# An antibody Fv against an NAD(P)-binding domain protein

His112 sits on a helix in the middle of this site on an NAD(P)-binding domain-containing protein from an Acidimicrobiia bacterium. To one side lie Arg96 and a largely apolar patch formed by Phe85, the strand through Val104, and helix residues Gly115 and Ala116. To the other are loops carrying Asp106, Asp109 and Phe138. Nothing here was measured: all structures and effects on binding were predicted by a model.

Target sequence: MDLPQRRHQCIRYPLPATRNPPPAKKRMSGPPGAGSGERPAITGPGAPGRRYRPQMPVIVVGADTELGREVAAALTARDGEVRAFVTDPSSADPLRALGIKVAVGDVSDASHIEGAAHDVFSAVLLSEAASDDRERSFAASYEEVVSAWKQGVIEAGAKRILWIGPEPMPGSLETGVECASIDSSALSAGEVASEAVRLDDLADLDNP

Starting Fv: VH: EVQLQESGPSLVKPSQTLSLTCSVTGDDIDERIWSWIRKFPGNKLEYMGYISYFGGTGYHPSLKSRISITRDTSKNQHYLQLSSVTTEDTATYYCANWPFDYWGEGTLVTVSA VL: DIVLTQSPATLSVTPGDSVSLSCRASQSVSKRLHWYQQKSHESPRLLIKYAKKLQSGIPSRFSGSGSGTDFTLSINSVETEDFGMYFCQQSYGKISTFGGGTKLEIK

Here is the predicted structure of the unmutated complex.
């Protein structure tokens, strides 16, 4: 597959079942063959002193959804700033009580998203927050909201997009931003949250 | 309920730095995008830039080399600095939230030798 | 920059007339166009948000229409307090821009 050359599609998790079961030690393979220090290749651009990725904020767009709240809460278990972007002001104080920094704004406005995503490494995007069919006066469709999110996080300089939803993220993504997709129809809320934390911690999604 | 008030000098000499303060009451500056806008003689409005959630900024391209918008959340204030001013920077300066529901009263700044 | 061109530059009317003010964008701004009134010695006042949404406290004689590149502010039966400047503003681009304004004045 020549995925990286023409179209940038987010790898969707959980992965399909393989016909060749992965070697038991491959996921834990270290430098000494399989165990010691993993492969040195895992020490690529993310030098060992960096814990695989830079210590930068993560933002959860749609943290006022039930699943988004659980994802945001799980992210707070680690060091680093967790941000939330919500549209309902009444959801802000409960999230702040968890230690989350909250931006209240227009979920369909790319400039609001860009402003909140300043300096983030990962932008976690909850598809449910874009599925608002209410009479939004300036967003005509779900696809237009998702386009605004992509524009906003890319303009903010985010390094990674983590999409969460029962369907893949609509549209393609330009090169220069890593992405992954978590199938919320295939996983429990707790499993979605654990997968989001795992994917946010990786130094490089292409080199798991 | 939300109130904005600009303060700073009304007269600045060419080549100096213009410094203005916007004091906000009735809202936390962490929770909104805050902007500076100026109105030139002749009634032309120019959006200068913003400071957003968590300190992110965006500036008009023509001002990018001379402008800085900063904030102090403990004082609930945000600030405009415009360096190397000329007489072309003479204007009434407004602070406002974005998308401009609330405006300050405006402050006239004259750049003159 | 997205350029907003307002026309006419000046509109002279008698109270009771109905008028329309035009704003044209150099590229589509979807519905992210807003209308402001500014009277002498006052700060601008938001009238219409997102092309059509009349703000609280603004008289119902004001209305907005349009999408994409062509937008209109309409005033049904102009009243004496309506004279002043009117500006459009787009919030679609990374940096917002304003139109040059239309002066509504008494004939």
């Amino acid at each position: 597959m020549d995925l990286p050359q023409r179209r940038h599609q987010c790898i969707r998790y959980p992965l399909p079942a393989t016909r060749n079961p992965p070697p038991a030690k491959k996921r834990m393979s270290g430098p000494p063959g399989a165990g010691s220090g993993e492969r040195p290749a895992i020490t690529g651009p993310g030098a060992p002193g960096r814990r695989y990725r830079p210590q930068m904020p993560v933002i959860v767009v749609g943290a006022d959804t039930e699943l988004g709240r659980e994802v945001a809460a799980a992210l707070t278990a680690r060091d680093g700033e967790v941000r939330a972007f919500v549209t309902d002001p009444s959801s802000a104080d409960p999230l702040r009580a968890l230690g989350i920094k909250v931006a209240v704004g227009d979920v369909s406005d790319a400039s609001h998203i860009e402003g909140a995503a300043h300096d983030v490494f990962s932008a976690v995007l909850l598809s449910e927050a874009a599925s608002d069919d209410r009479e939004r006066s300036f967003a005509a469709s779900y696809e237009e909201v998702v386009s605004a999110w992509k524009q906003g996080v890319i303009e903010a300089g985010a390094k990674r997009i983590l999409w969460i939803g029962p369907e893949p993220m609509p549209g393609s993504l330009e090169t220069g931003v890593e992405c992954a997709s978590i199938d919320s129809s295939a996983l429990s809320a707790g499993e979605v949250a654990s997968e989001a934390v795992r994917l946010d911690d990786l130094a490089d999604l292409d080199n798991p | 309920e939300v109130q904005l008030q600009e303060s700073g000098p009304s007269l600045v000499k060419p080549s100096q730095t213009l410094s203005l303060t916007c004091s906000v009451t009735g809202d936390d500056i962490d929770e909104r995008i805050w902007s500076w806008i100026r109105k030139f003689p002749g009634n032309k409005l120019e959006y200068m830039g913003y400071i957003s959630y968590f300190g992110g900024t965006g500036y008009h391209p023509s001002l990018k080399s001379r402008i800085s918008i900063t904030r102090d959340t403990s004082k609930n204030q945000h600030y405009l600095q415009l360096s190397s001013v000329t007489t072309e920077d003479t204007a009434t300066y407004y602070c406002a939230n974005w998308p401009f529901d609330y405006w300050g009263e405006g402050t006239l700044v004259t750049v003159s030798a | 920059d997205i350029v907003l061109t307002q026309s006419p530059a000046t509109l002279s009317v008698t109270p009771g007339d109905s008028v329309s003010l035009s704003c044209r964008a150099s590229q589509s701004v979807s519905k992210r166009l807003h209308w402001y009134q500014q009277k002498s010695h006052e700060s601008p006042r938001l009238l219409i948000k997102y092309a059509k949404k009349l703000q609280s406290g603004i008289p119902s004689r004001f209305s907005g229409s349009g999408s994409g590149t062509d937008f209109t502010l309409s005033i049904n039966s102009v009243e004496t307090e309506d004279f002043g400047m009117y500006f459009c503003q787009q919030s679609y681009g990374k940096i917002s821009t304003f139109g040059g304004g239309t002066k509504l004045e008494i004939k």

Binder residues carry H: or L: for the heavy or light chain, and target residues have no prefix. Numbering is sequential along each chain and follows no antibody scheme. A script made each step's changes on the best design so far, called the reference.

## CDR-H2 and CDR-H1 along the strand

Step 1 changed tyrosine H:50 to leucine and tyrosine H:53 to arginine, and computed binding went down sharply. H:Tyr50 had only grazed Glu114, whereas H:Tyr53 had lain against Phe85, Ala103, Val104, His112 and Ala116, hydrogen bonding to His112 and the Val104 backbone. The variant could not be placed reliably. A charge in that apolar patch was a plausible cause, though the two changes were not separated.

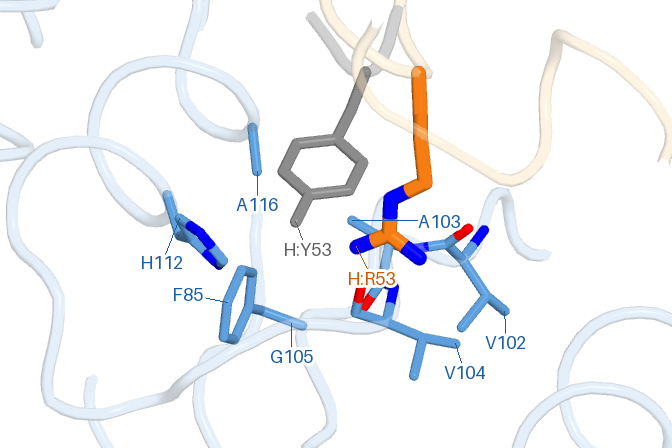
Tyrosine H:53 to arginine, laid onto the earlier pose near Phe85, Val104 and His112, with the old side chain gray, the new one orange and target residues blue. Dashes in these pictures mark polar contacts in a single prediction; the text follows the consensus of the predictions, so the two can differ.

Step 2, tyrosine H:53 to serine alone, was also strongly disfavored by the calculation. No trustworthy pose emerged. Serine keeps a hydroxyl, but presumably could neither fill the ring's space nor reach the Val104 backbone.

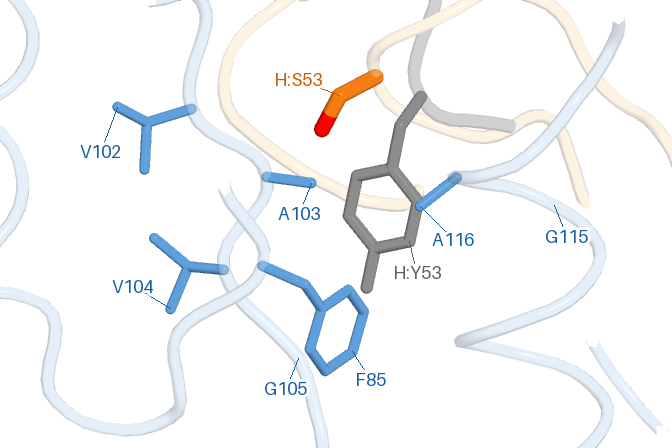
Tyrosine H:53 to serine, with Phe85, Ala103, Val104 and Ala116.

In step 3, glutamate H:31 to serine was predicted to bind more tightly and became the reference. The glutamate had formed a salt bridge with Arg96. Serine hydrogen bonded to Arg96 and the Val102 backbone, while its own backbone paired with that of Val104. The pose shifted: H:Asp28 gained a salt bridge to Arg96 and L:Tyr50 a hydrogen bond to Asp109, while H:Ser52 left Gly115 and the bonds from H:Tyr53 to His112 and L:Ser30 to Glu144 disappeared. Closer pairing with the strand probably outweighed those losses.

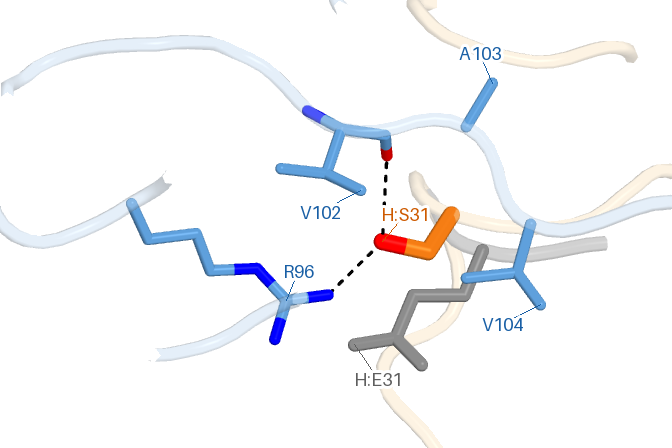
Glutamate H:31 to serine, with Arg96, Val102 and Val104.

Step 4 took tyrosine H:53 to tryptophan, which underperformed badly in silico. The indole covered the same patch and reached Gly105 too, but the hydrogen bond to the Val104 backbone was gone, as was that from H:Ser31 to Val102. Extra packing apparently could not replace polar bonds to the strand.

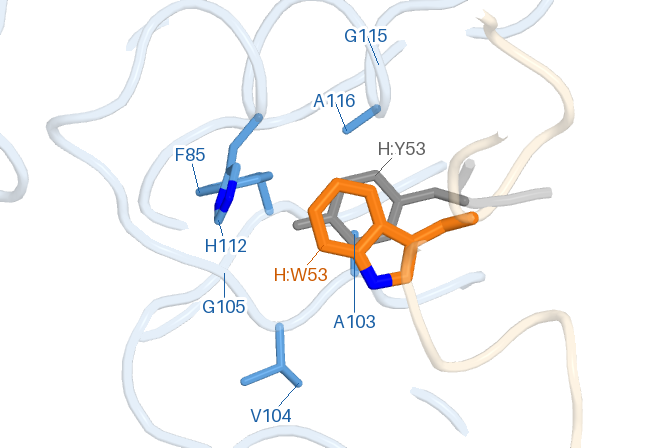
Tyrosine H:53 to tryptophan, with Phe85, Val104, Gly105 and His112.

## The heavy chain at the His112 helix

Step 5 combined isoleucine H:33 to threonine with proline H:99 to isoleucine, and predicted binding fell steeply. The Fv adopted a different pose. Position H:33 traded a marginal contact with His112 for one with Gly115, and H:99, in CDR-H3, moved from His112 to Ser111. Neither change could be blamed alone.

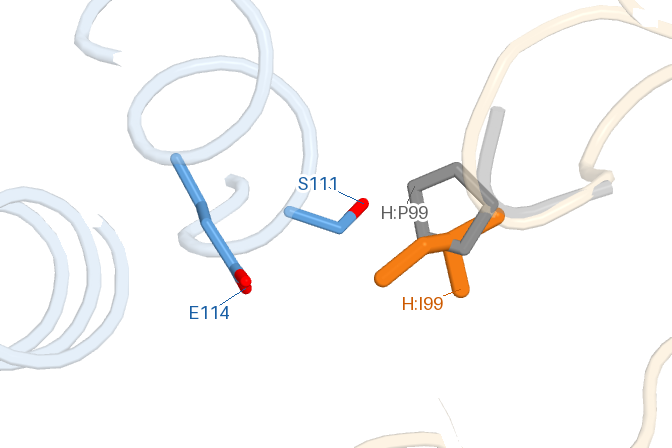
Proline H:99 to isoleucine near Ser111 and Glu114, with the old binder laid onto the new pose.

Tryptophan H:98 to asparagine, in step 6, left computed binding about level and was not kept. The tryptophan had rested on Ser111, while asparagine only brushed His112. For all its size, the indole seemed to contribute little.

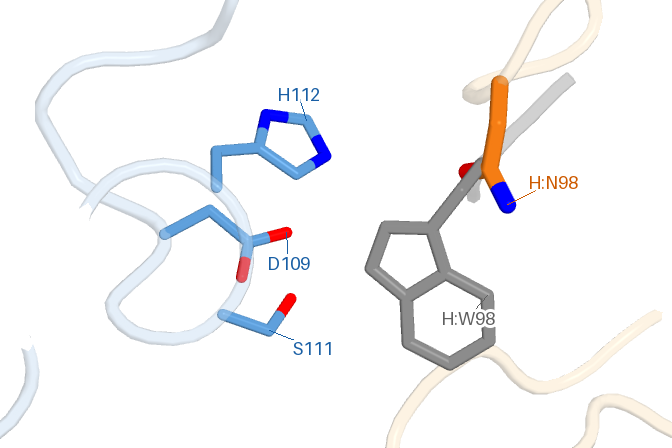
Tryptophan H:98 to asparagine, with Asp109, Ser111 and His112.

## The strand and Arg96

With tyrosine H:53 to threonine in step 7, the Fv was predicted to bind far more weakly. There was no dependable pose to inspect, but a short, branched side chain was unlikely to span the patch from Phe85 to His112 as tyrosine had.

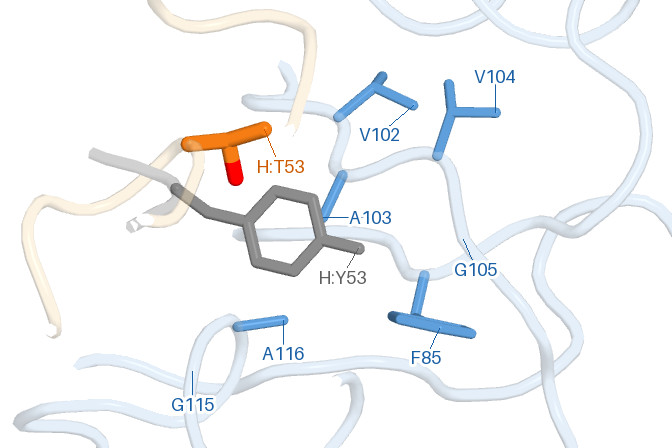
Tyrosine H:53 to threonine, with Phe85, Val104, Gly115 and Ala116.

The calculation heavily disfavored step 8, serine H:31 to tyrosine. Serine had bonded to Arg96 and the strand backbone. What replaced those bonds was unclear because the variant's placement was uncertain, so contacts could not explain the loss.

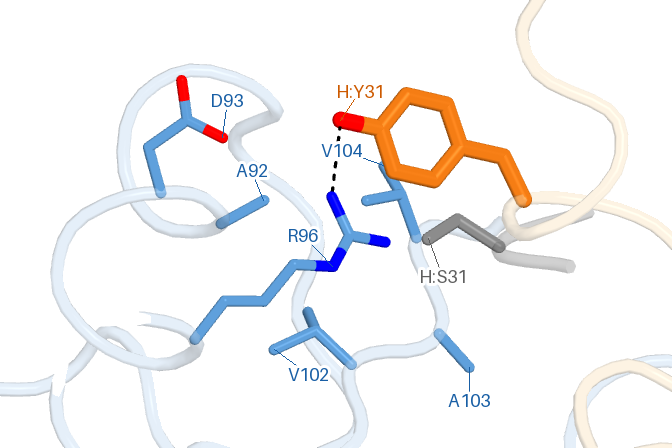
Serine H:31 to tyrosine, with Ala92, Asp93, Arg96 and Val104.

Step 9 changed serine H:31 to arginine, and computed binding again dropped a long way. The arginine lay against Arg96 without serine's hydrogen bonds, and H:Asp28 lost its salt bridge there, although H:Ser52 regained Gly115. Repulsion between the neighboring positive charges likely compounded the loss of strand pairing.

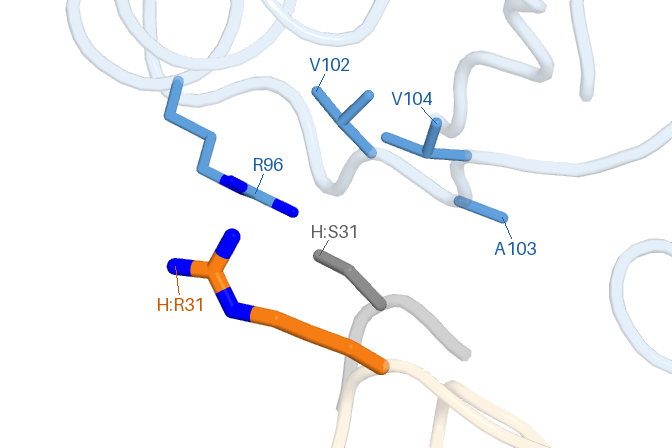
Serine H:31 to arginine, with Arg96, Val102 and Val104.

## The acidic loop and Phe138

In step 10, tyrosine L:50 to tryptophan underperformed the reference in silico. This CDR-L2 tyrosine had contacted Asp106, Asp109 and Phe138, hydrogen bonding to both aspartates. Tryptophan lay only against Ser137 and Phe138, which suggested that the phenolic hydroxyl was what engaged the acidic loop.

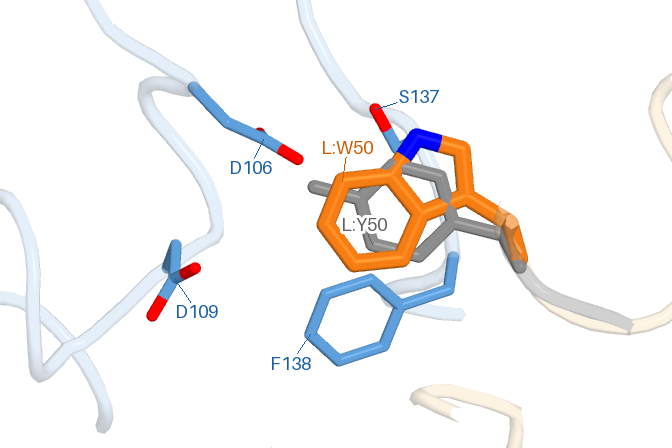
Tyrosine L:50 to tryptophan near Asp106, Asp109, Ser137 and Phe138, with the old binder laid onto the new pose.

Step 11 paired arginine H:32 to tyrosine with proline H:99 to phenylalanine; computed binding went up, and both were carried forward. The arginine had scarcely reached Pro89 and Val104, whereas tyrosine settled against Val104. H:Phe99 kept proline's contact with His112 and added Asp106, and neighboring H:Phe100 now met Val104. The rings plausibly filled loosely packed space, though their separate contributions were unknown.

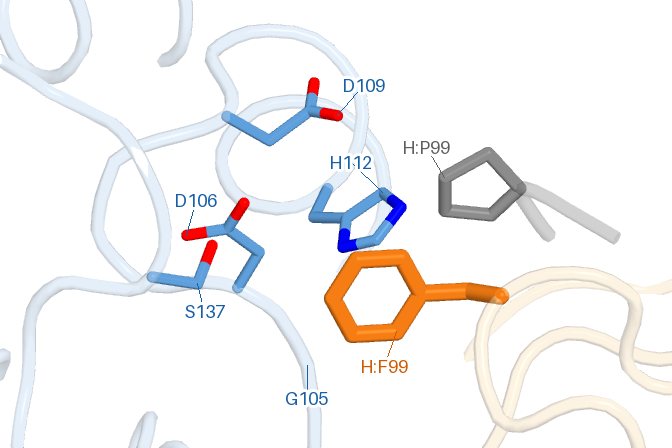
Proline H:99 to phenylalanine, with Asp106, Asp109 and His112.

Step 12, arginine L:32 to tyrosine, was favored by the calculation and gave the next reference. This CDR-L1 position gave up a salt bridge with Asp109, but the ring stayed against that residue, reached Phe138 and hydrogen bonded to the Ala110 backbone. L:Lys31 also came to rest on Phe138. Aromatic packing and a backbone bond appeared to be worth more than the ion pair.

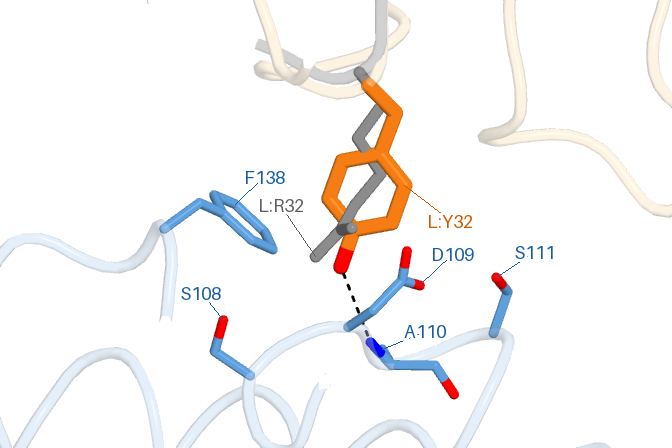
Arginine L:32 to tyrosine, with Asp109, Ala110 and Phe138.

## The Arg96 and Phe138 flanks

Step 13 repeated serine H:31 to tyrosine, and this time predicted binding was essentially unchanged, so serine stayed. The tyrosine preserved the backbone pairing with Val104, lay against Ala92, Arg96, Val102 and Val104, and hydrogen bonded to Asp93 and Arg96. H:Asp30 replaced H:Asp27 in a salt bridge to Arg96, but H:Asp28 came near the like-charged Asp93 and H:Phe99 left Asp106. Gains and losses may have cancelled. Set beside step 8, this suggested that tolerance of a ring here depended on the surrounding residues.

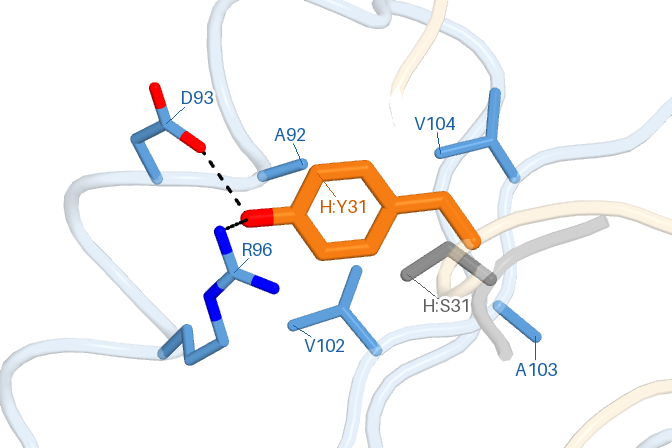
Serine H:31 to tyrosine, with Ala92, Asp93, Arg96 and Val102.

Step 14 changed tyrosine H:53 to leucine and lysine L:31 to tyrosine, giving much weaker predicted binding. Leucine retained only Ala103, while H:Asp28 lost Arg96 and H:Ser31 its bond to Val102. L:Tyr31 kept Phe138 and added Ala139 but forfeited lysine's salt bridge with Glu144. New contacts elsewhere, with Ser108, His112 and Gly115, did not compensate. The other H:53 variants pointed to leucine as the main cost, without clearing the light-chain change.

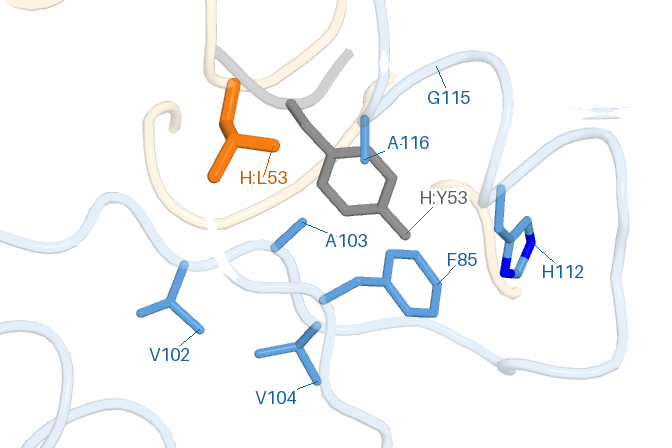
Tyrosine H:53 to leucine, with Phe85, Ala103, Val104 and His112.

Aspartate H:28 to tyrosine, step 15, made little difference in silico and was not adopted. The ring still leaned on Arg96, without the salt bridge. That charge pair seemed dispensable, perhaps because H:Asp27 also engaged the arginine.

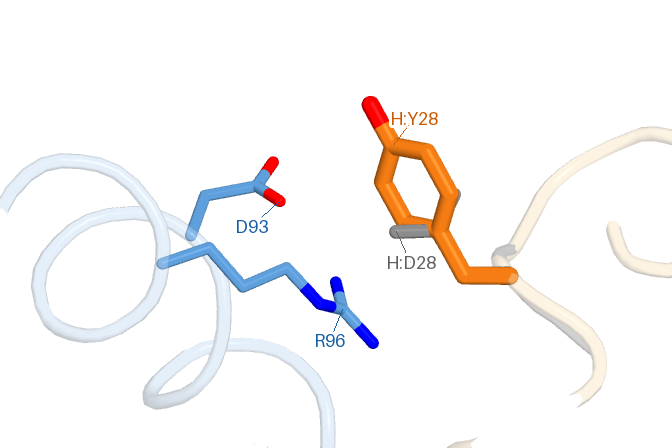
Aspartate H:28 to tyrosine, with Asp93 and Arg96.

In step 16, tyrosine L:50 to histidine sent computed binding far down. Histidine kept Phe138 but lost both the packing and the hydrogen bond with Asp109. Elsewhere, H:Phe100 left Val104 and H:Trp98 met His112. As with tryptophan, an aromatic ring that missed Asp109 seemed insufficient.

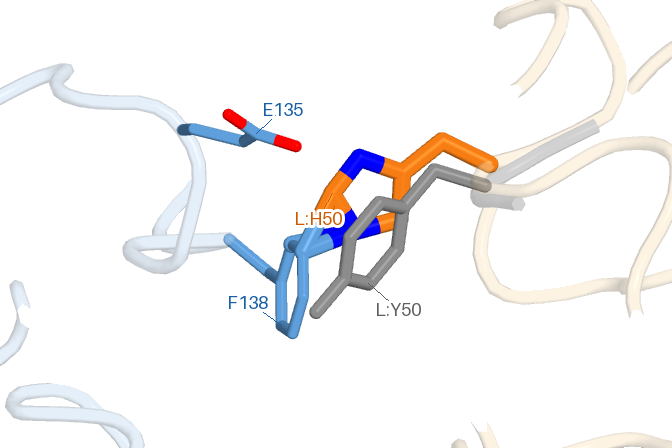
Tyrosine L:50 to histidine near Glu135 and Phe138, with the old binder laid onto the new pose.

Step 17 retried tyrosine H:53 to threonine, which the calculation again strongly disfavored. Threonine touched only Ala103 and made no bond to Val104, and both H:Asp27 and H:Asp28 lost their salt bridges with Arg96. Emptying the patch appeared to loosen CDR-H1 as well.

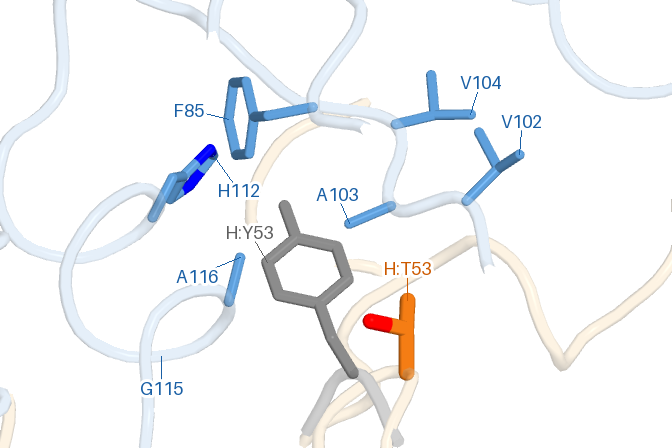
Tyrosine H:53 to threonine, with Phe85, Ala103, Val104 and His112.

## The whole interface

The best design was the reference from step 12, predicted to bind far more tightly than the start. It carried H:Ser31, H:Tyr32, H:Phe99 and L:Tyr32.

Final Fv: VH: EVQLQESGPSLVKPSQTLSLTCSVTGDDIDSYIWSWIRKFPGNKLEYMGYISYFGGTGYHPSLKSRISITRDTSKNQHYLQLSSVTTEDTATYYCANWFFDYWGEGTLVTVSA VL: DIVLTQSPATLSVTPGDSVSLSCRASQSVSKYLHWYQQKSHESPRLLIKYAKKLQSGIPSRFSGSGSGTDFTLSINSVETEDFGMYFCQQSYGKISTFGGGTKLEIK

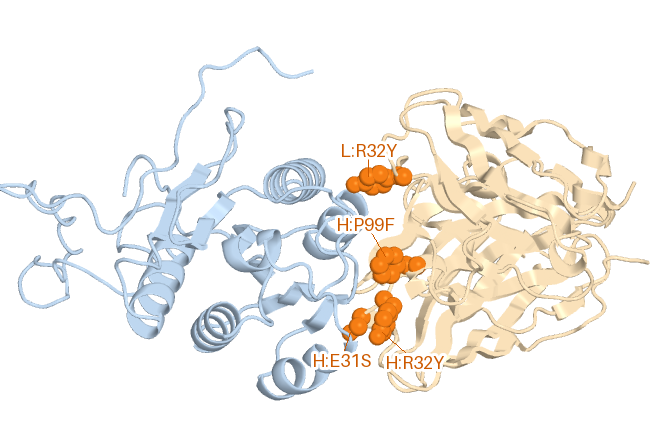
The final complex, with the target pale blue, the binder pale orange and side chains that differ from the start as orange spheres.

Above all, the predictions favored tyrosines that both packed and hydrogen bonded: H:Tyr53 across the apolar patch to the Val104 backbone, L:Tyr50 between Asp109 and Phe138, and L:Tyr32 reaching the Ala110 backbone. They also favored a residue at H:31 that allowed backbone pairing with Val104, most dependably serine, and rings at H:32 and H:99, tested only together. H:Phe54 on the strand and L:Lys94 opposite Glu114 supported the modelled interface but were never varied, while H:28 and H:98 each tolerated a replacement.

The calculations argued against a positive charge at H:31 beside Arg96, against smaller or nonaromatic side chains at H:53, and against exchanging H:Tyr53 or L:Tyr50 for rings that kept some packing but gave up the hydrogen bond.